Nanobody design against competence protein ComEA

The target is competence protein ComEA from Pelagibaculum spongiae, possibly a single domain of it: MATAESSTKSTLAQTAVQAESVIDINQASAEQIADALKGVGLSKAQAIVAYREVHGPFVKAEELIKVKGIGQSTVAKNIQRIQINLQ

The starting nanobody, numbered sequentially along its chain, is: QVQLQESGGGLVQAGGSLRLSCAASRSTFGKFTMNWYRQPPGMQRELVATIGTLGTTKYADSVKGRFTISRDRARNTVYLQMNSLKPEDTGVYYCNARRYRLSSGPPEEYWGQGTQVTVSS

The two are predicted to dock like this:
């Protein structure tokens, strides 16, 4: 009941964020990444861009943990906002 | 502008090998990451392998240990050696050159036209 309403609100909020903030991590600018990913400010977003400049596009979302300042928890909370495959 | 042309695709039996080539119209060494993508029938295009500007290679989990990306600087050509091929490797393979910029918009990007790989069981 209260839990269900919280889950519903959380789901709707995540859906709305996902619809507006889903990004292709291999195409987005640092500014776009910082705007879209929770816990990823401009400094971390610039580190993401620097990583892919040298090492090429990310092959999976979990690869982001190799970027300085990004750990498993950050990736997990953003997993539904991160697009790796082109569409 | 960089023009990319793939070759080397074809029909091969499961367990076989193919080598794909991607010839670039000018040098991409040191400026571009070079990437191989594939699009299986009815599915979205997926990254298969990449070679970074400093030569570091990465692979999708589905092809690790079977595929090898390499570069011939003198020929402006990138290769994808595909061993132990499986029917699920069937698709159109695309070469991609991508240059990321720290402070600008989307990356500079060029695509080849693609080459068909069909792996029969």
């Amino acid at each position: 009941m209260a839990t269900a309403e919280s889950s519903t609100k959380s789901t709707l909020a995540q859906t709305a964020v996902q619809a507006e903030s889903v990004i292709d991590i291999n195409q987005a600018s640092a500014e776009q990444i910082a705007d879209a990913l929770k816990g990823v400010g401009l400094s971390k977003a610039q580190a993401i861009v620097a990583y892919r400049e040298v090492h090429g596009p990310f092959v999976k979302a979990e690869e982001l943990i190799k970027v300085k300042g990004i750990g498993q928890s950050t990736v997990a909370k953003n997993i539904q906002r991160i697009q790796i495959n082109l569409q | 502008q960089v023009q990319l042309q793939e070759s080397g695709g074809g029909l091969v039996q499961a367990g076989g090998s193919l080598r794909l080539s991607c010839a670039a119209s000018r040098s991409t060494f040191g400026k571009f990451t070079m990437n191989w993508y594939r699009q299986p029938p009815g599915m979205q295009r997926e990254l298969v392998a990449t070679i970074g500007t400093l030569g570091t290679t990465k692979y999708a989990d589905s092809v690790k240990g079977r595929f090898t990306i390499s570069r011939d600087r003198a020929r402006n050509t990138v290769y994808l050696q595909m061993n132990s091929l499986k029917p699920e490797d069937t698709g159109v393979y695309y070469c991609n050159a991508r240059r990321y910029r720290l402070s600008s918009g989307p990356p500079e990007e060029y695509w080849g036209q693609g080459t068909q790989v069909t792996v029969s069981s």

All structures and binding outcomes here come from calculation, not experiment.

The first candidate combines T33S in CDR1 with E109N in CDR3. Binder T33 rests against target G56, and E109 hydrogen-bonds to target Q27. The pair is predicted to improve binding and is carried forward. S33 only grazes target G56 and P57, while N109 keeps the Q27 bond without a charge. These small contact changes do not explain the gain.

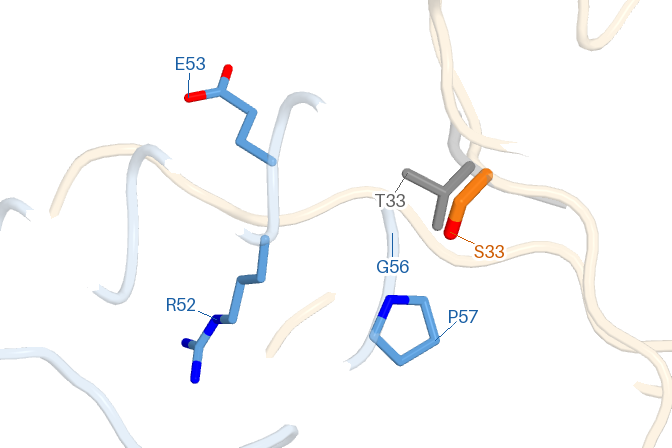
T33S near target R52, E53, G56 and P57, with the old side chain gray, the new one orange and target residues blue. Dashes in these pictures mark polar contacts in a single prediction; the discussion ignores those that don't recur across predictions.

Next come Y59V in CDR2 and Y100L in CDR3. Binder Y59 hardly reaches target V59, whereas Y100 lies against target N26, R52 and E53 and hydrogen-bonds to the N26 backbone. The result is a predicted loss. V59 stays peripheral, and L100 packs only against target R52. Binder R98 takes over the N26 bond, but the reduced packing and lost framework contacts with target N85 may outweigh it.

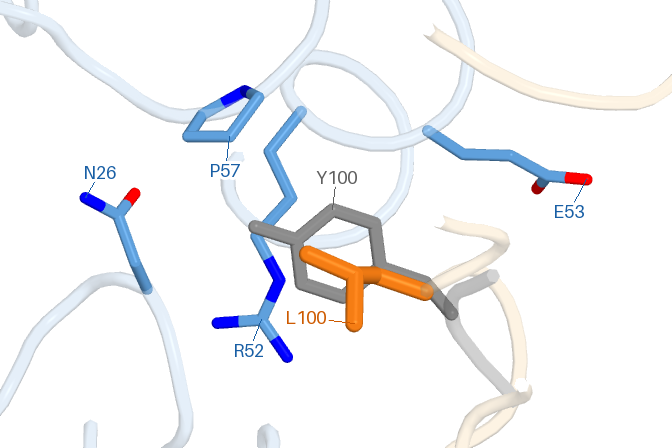
Y100L with target N26, R52, E53 and P57.

N35Q in CDR1 is paired with T53K in CDR2. Binder N35 sits against target P57, and T53 hydrogen-bonds to the backbone of target V54. The calculation favors this candidate, which becomes the best design so far. Q35 still meets P57. K53 keeps the backbone-to-backbone bond and adds packing and a salt bridge with target E53, a charge match that plausibly contributes.

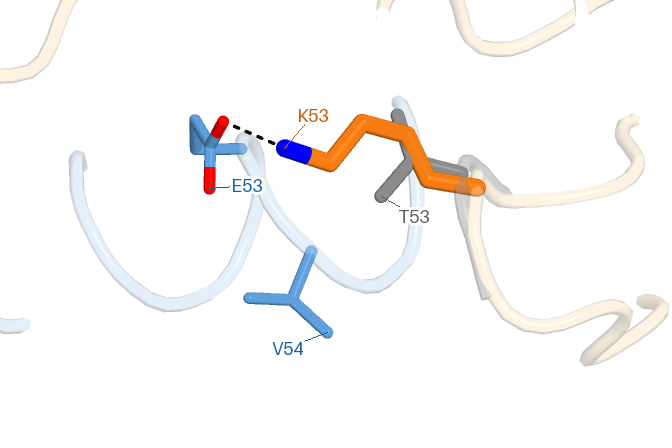
T53K with target E53 and V54.

G52Y and K58Q both alter CDR2. Binder G52 skims target V54, H55 and G56. K58 hydrogen-bonds to the backbone of target H55, G56 and P57 and forms a salt bridge with target E63. This candidate is strongly disfavored by the calculation, and no reliable pose emerges. Tyrosine may not fit where glycine approaches the target, and glutamine lacks the charge to pair with E63.

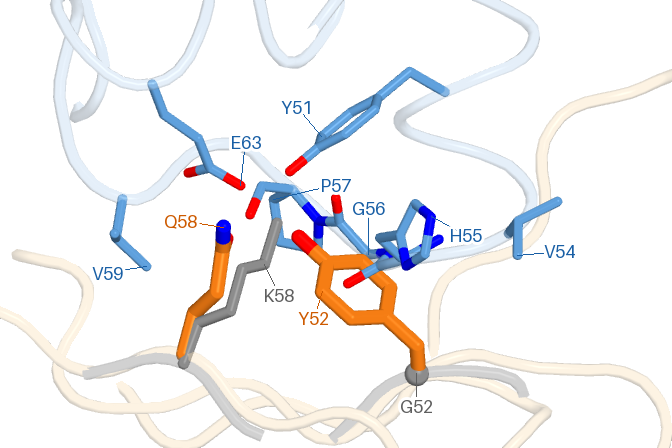
K58Q and G52Y laid onto the earlier design's pose, with target Y51, V54, H55, G56, P57, V59 and E63.

In CDR3, R98Y and N109Q replace an arginine that brushes target N26, Q27 and P57 and an asparagine that, in this model, only just reaches Q27. They are predicted to impair binding. Y98 hydrogen-bonds to target R52 and the N26 backbone, and Q109 to Q27, but binder Y100 loses its hold on N26 and P57. The two tyrosines may compete for one site.

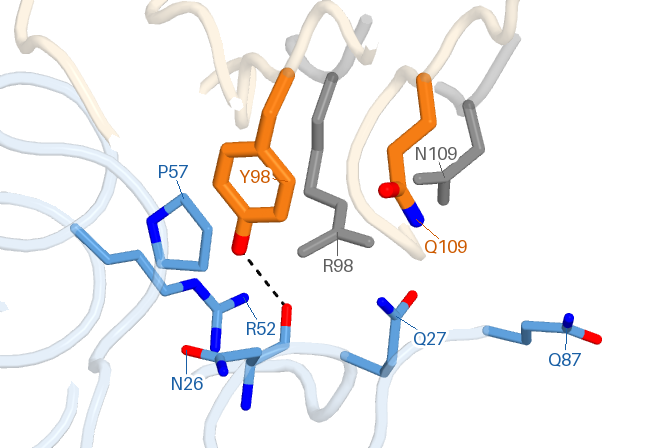
R98Y and N109Q with target N26, Q27, R52, P57 and Q87.

Y100N and S104N also lie in CDR3. Binder Y100 spans target N26, R52, E53 and P57, while S104 has no stable contact. The outcome is a predicted gain, and both substitutions join the best design so far. N100 makes a backbone hydrogen bond with target E53, and binder R98 moves onto the N26 backbone. N104 packs against target A30 and Q46, bonding backbone to backbone with A30. Removing the ring may make room for R98 as the loop gains a further anchor.

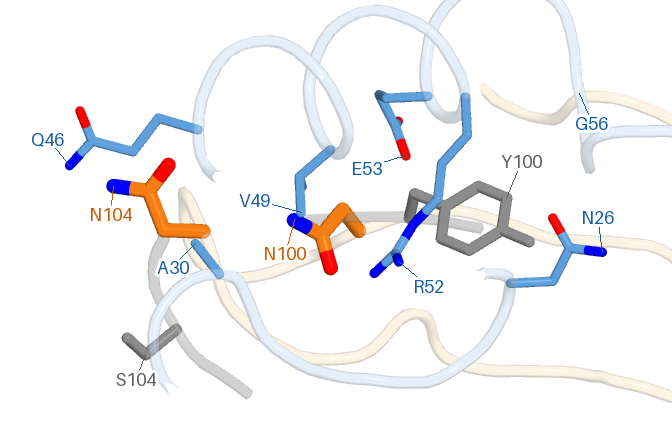
Y100N and S104N with target N26, A30, Q46, V49, R52, E53 and G56.

The next candidate carries T50K in CDR2 and P107E in CDR3. Binder T50 lightly touches target H55, G56 and P57, and P107 packs against target Q27 with a backbone hydrogen bond. A large loss is predicted. K50 pairs with target E63 and takes the backbone bonds that binder K58 had made, so it largely duplicates an existing role. E107 gives up Q27, which probably loosens CDR3.

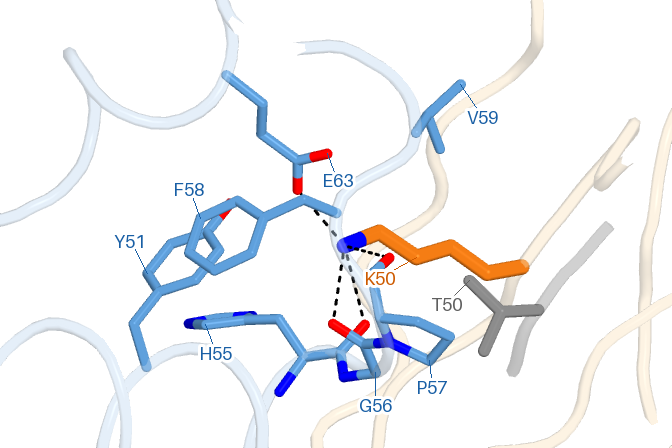
T50K with target Y51, H55, G56, P57, F58, V59 and E63.

K53H and P107V change the binder lysine paired with target E53 and the proline on target Q27. The calculation disfavors them. H53, likely uncharged, loses the salt bridge and the bond to target V54. V107 packs against Q27 without the backbone bond, and binder N104 leaves target A30. Either substitution could be responsible.

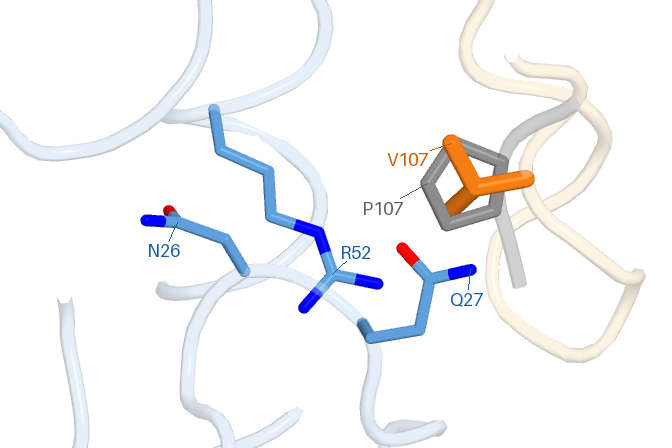
P107V with target N26, Q27 and R52, the old binder laid onto the new pose.

K53T and P107R replace the same partners of target E53 and Q27. Together they are predicted to be very harmful. T53 bonds to the target V54 backbone but offers no salt bridge. R107 bonds to the Q27 backbone yet brings positive charge near target R52, and binder N104 again leaves A30. Proline's rigidity may help hold CDR3 in place.

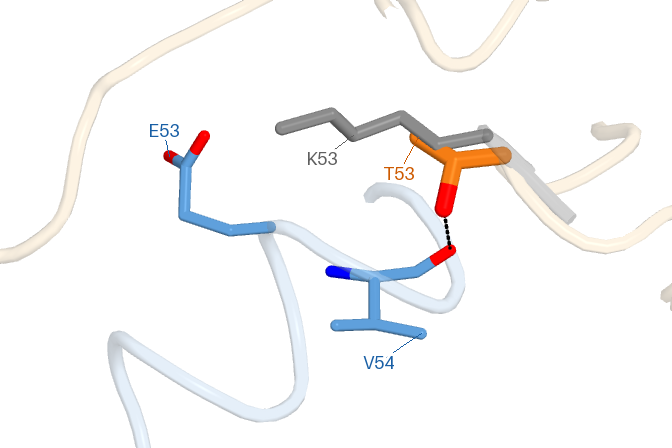
K53T with target E53 and V54.

S33R is tried with N104K. Binder S33 grazes target G56 and P57, and N104 holds target A30 and Q46. Binding is predicted to be greatly impaired, with no dependable pose. Arginine may be too large at position 33, or the added charges may repel target R52, but there are no contacts to settle this.

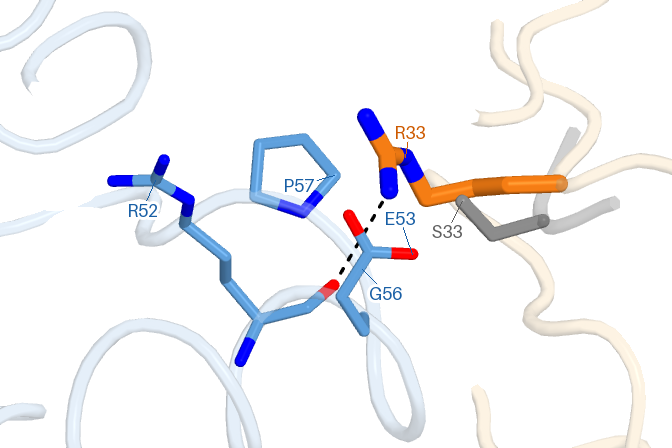
S33R with target R52, E53, G56 and P57.

K58Q and N109E replace the binder lysine that grips target E63 and the H55 to P57 backbone, and the asparagine bonded to target Q27. This is a predicted loss. E109 keeps its bond. Q58 touches E63 and hydrogen-bonds to target K66, but the salt bridge and backbone bonds vanish, as do binder N104's contacts. Lysine's charged tip seems better suited to the acid and backbone carbonyls here.

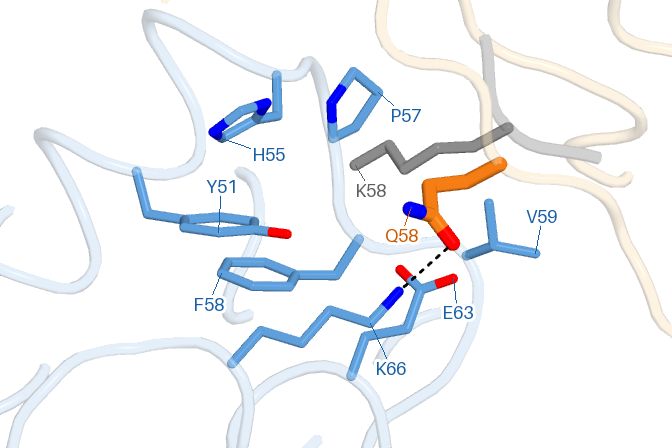
K58Q with target Y51, H55, P57, F58, V59, E63 and K66.

L54V in CDR2 accompanies N104W. Binder L54 leans on target V54, and N104 on target A30 and Q46. The pair is predicted to be harmless but no better, and is not kept. The valine preserves the hydrophobic contact. W104 retains the A30 backbone bond and lies along target Q46, V49 and A50, suggesting that this bond matters more than side-chain size.

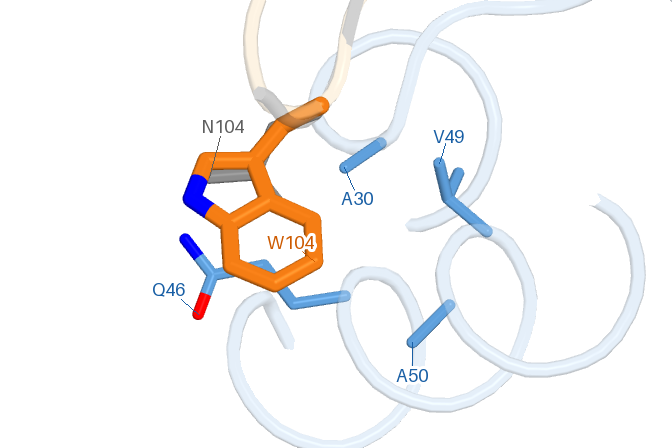
N104W with target A30, Q46, V49 and A50.

T50S and N100Y alter a binder threonine close to target H55, G56 and P57 and the asparagine on target E53. The calculation strongly disfavors the combination. S50 packs against P57. Y100 reclaims target N26 at the expense of binder R98, and binder K53 loses its bond to target V54. The ring appears to disturb the surrounding contacts.

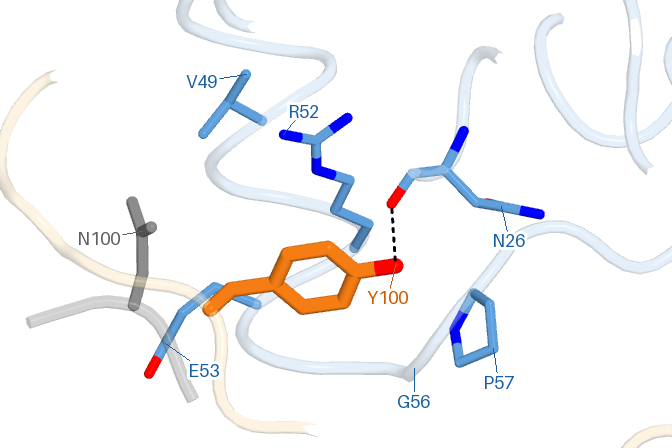
N100Y with target N26, V49, R52, E53, G56 and P57.

S33T and G52Y enlarge two binder residues, one skimming target G56 and P57, the other target V54 and H55. The predicted loss is large, and the model finds no convincing pose. T33 was accommodated in the starting design, while both candidates containing Y52 lack a reliable pose, so crowding at position 52 is the likelier cause.

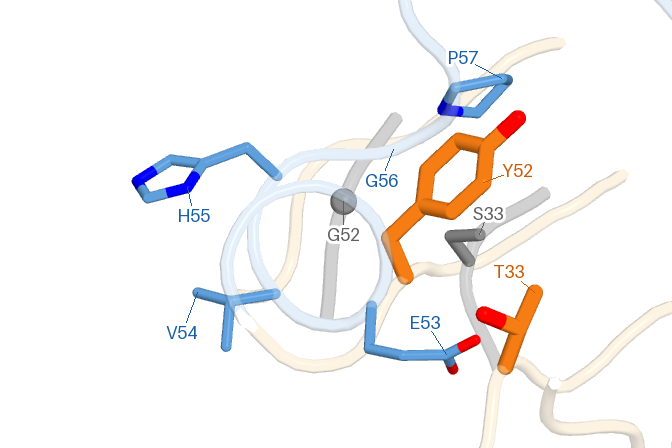
G52Y and S33T with target E53, V54, H55, G56 and P57.

K58Q is combined with R98K. Binder K58 holds target E63 and the H55 to P57 backbone, while R98 bonds to the target N26 backbone and packs against P57. These substitutions are predicted to impair binding severely. Q58 merely touches E63, K98 keeps only P57, and binder N104 detaches as the pose shifts. Losing backbone bonds from both loops probably lets the nanobody slide.

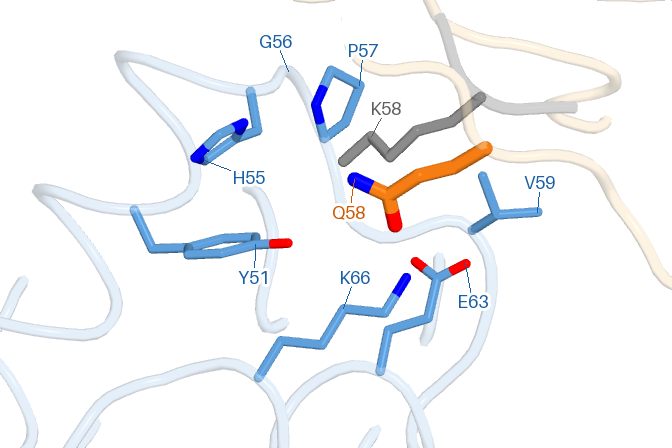
K58Q with target Y51, H55, G56, P57, V59, E63 and K66.

N100Y and N104Y replace the binder asparagines on target E53 and on target A30 and Q46. The result is a large predicted loss. Y100 again displaces binder R98 from target N26, and Y104 finds no lasting contact. Since tryptophan was tolerated at 104, bulk there is unlikely to be the whole explanation.

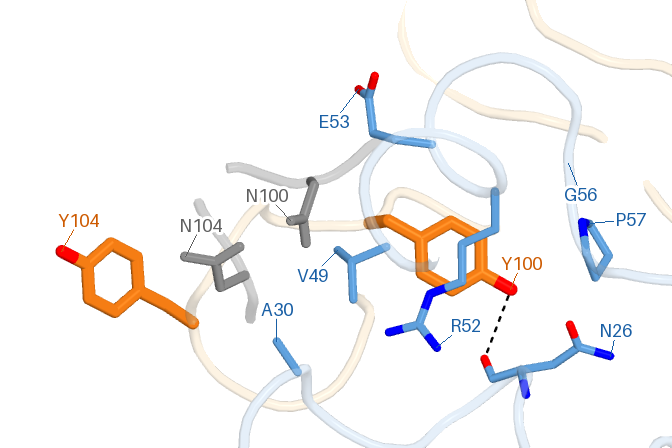
N100Y and N104Y with target N26, A30, V49, R52, E53, G56 and P57.

T50I and L54Y change the binder threonine beside target H55, G56 and P57 and the leucine on target V54. They are predicted to be harmful. I50 packs against P57 and Y54 against V54, but binder N104 loses target A30 and Q46. The local contacts do not explain that distant change.

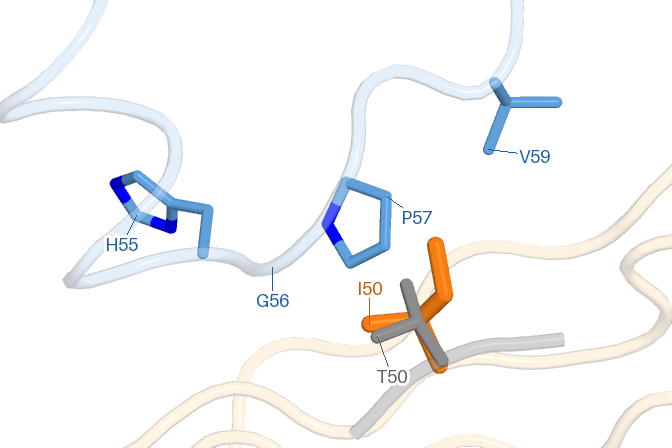
T50I with target H55, G56, P57 and V59.

The best design overall carries T33S, N35Q, T53K, Y100N, S104N and E109N. It has a confidently modelled interface and is predicted to bind far better than the start. Its sequence is: QVQLQESGGGLVQAGGSLRLSCAASRSTFGKFSMQWYRQPPGMQRELVATIGKLGTTKYADSVKGRFTISRDRARNTVYLQMNSLKPEDTGVYYCNARRNRLSNGPPENYWGQGTQVTVSS

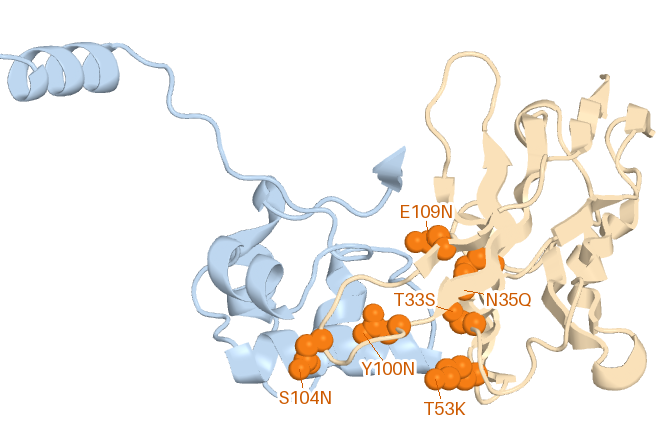
The final complex, with the target pale blue, the binder pale orange and side chains that differ from the start as orange spheres.

On this target, the predictions favor a binder that matches acidic residues and hydrogen-bonds to exposed backbone. In CDR2, that means lysine at 53 for target E53 and lysine at 58 for target E63 and the H55 to P57 backbone. Binder L47 and Q35 cover target P57, and leucine or valine at 54 meets target V54. In CDR3, the predictions favor arginine at 98 for target N26, a compact asparagine at 100 for target E53, asparagine or tryptophan at 104 with its backbone bonded to target A30, and P107 and N109 for target Q27.

The predictions argue against bulk at binder positions 52 and probably 33, replacing T50 or P107, removing either CDR2 lysine, and restoring tyrosine at 100 once N104 is present. Every substitution was tried in a pair, so these single-position preferences remain inferences.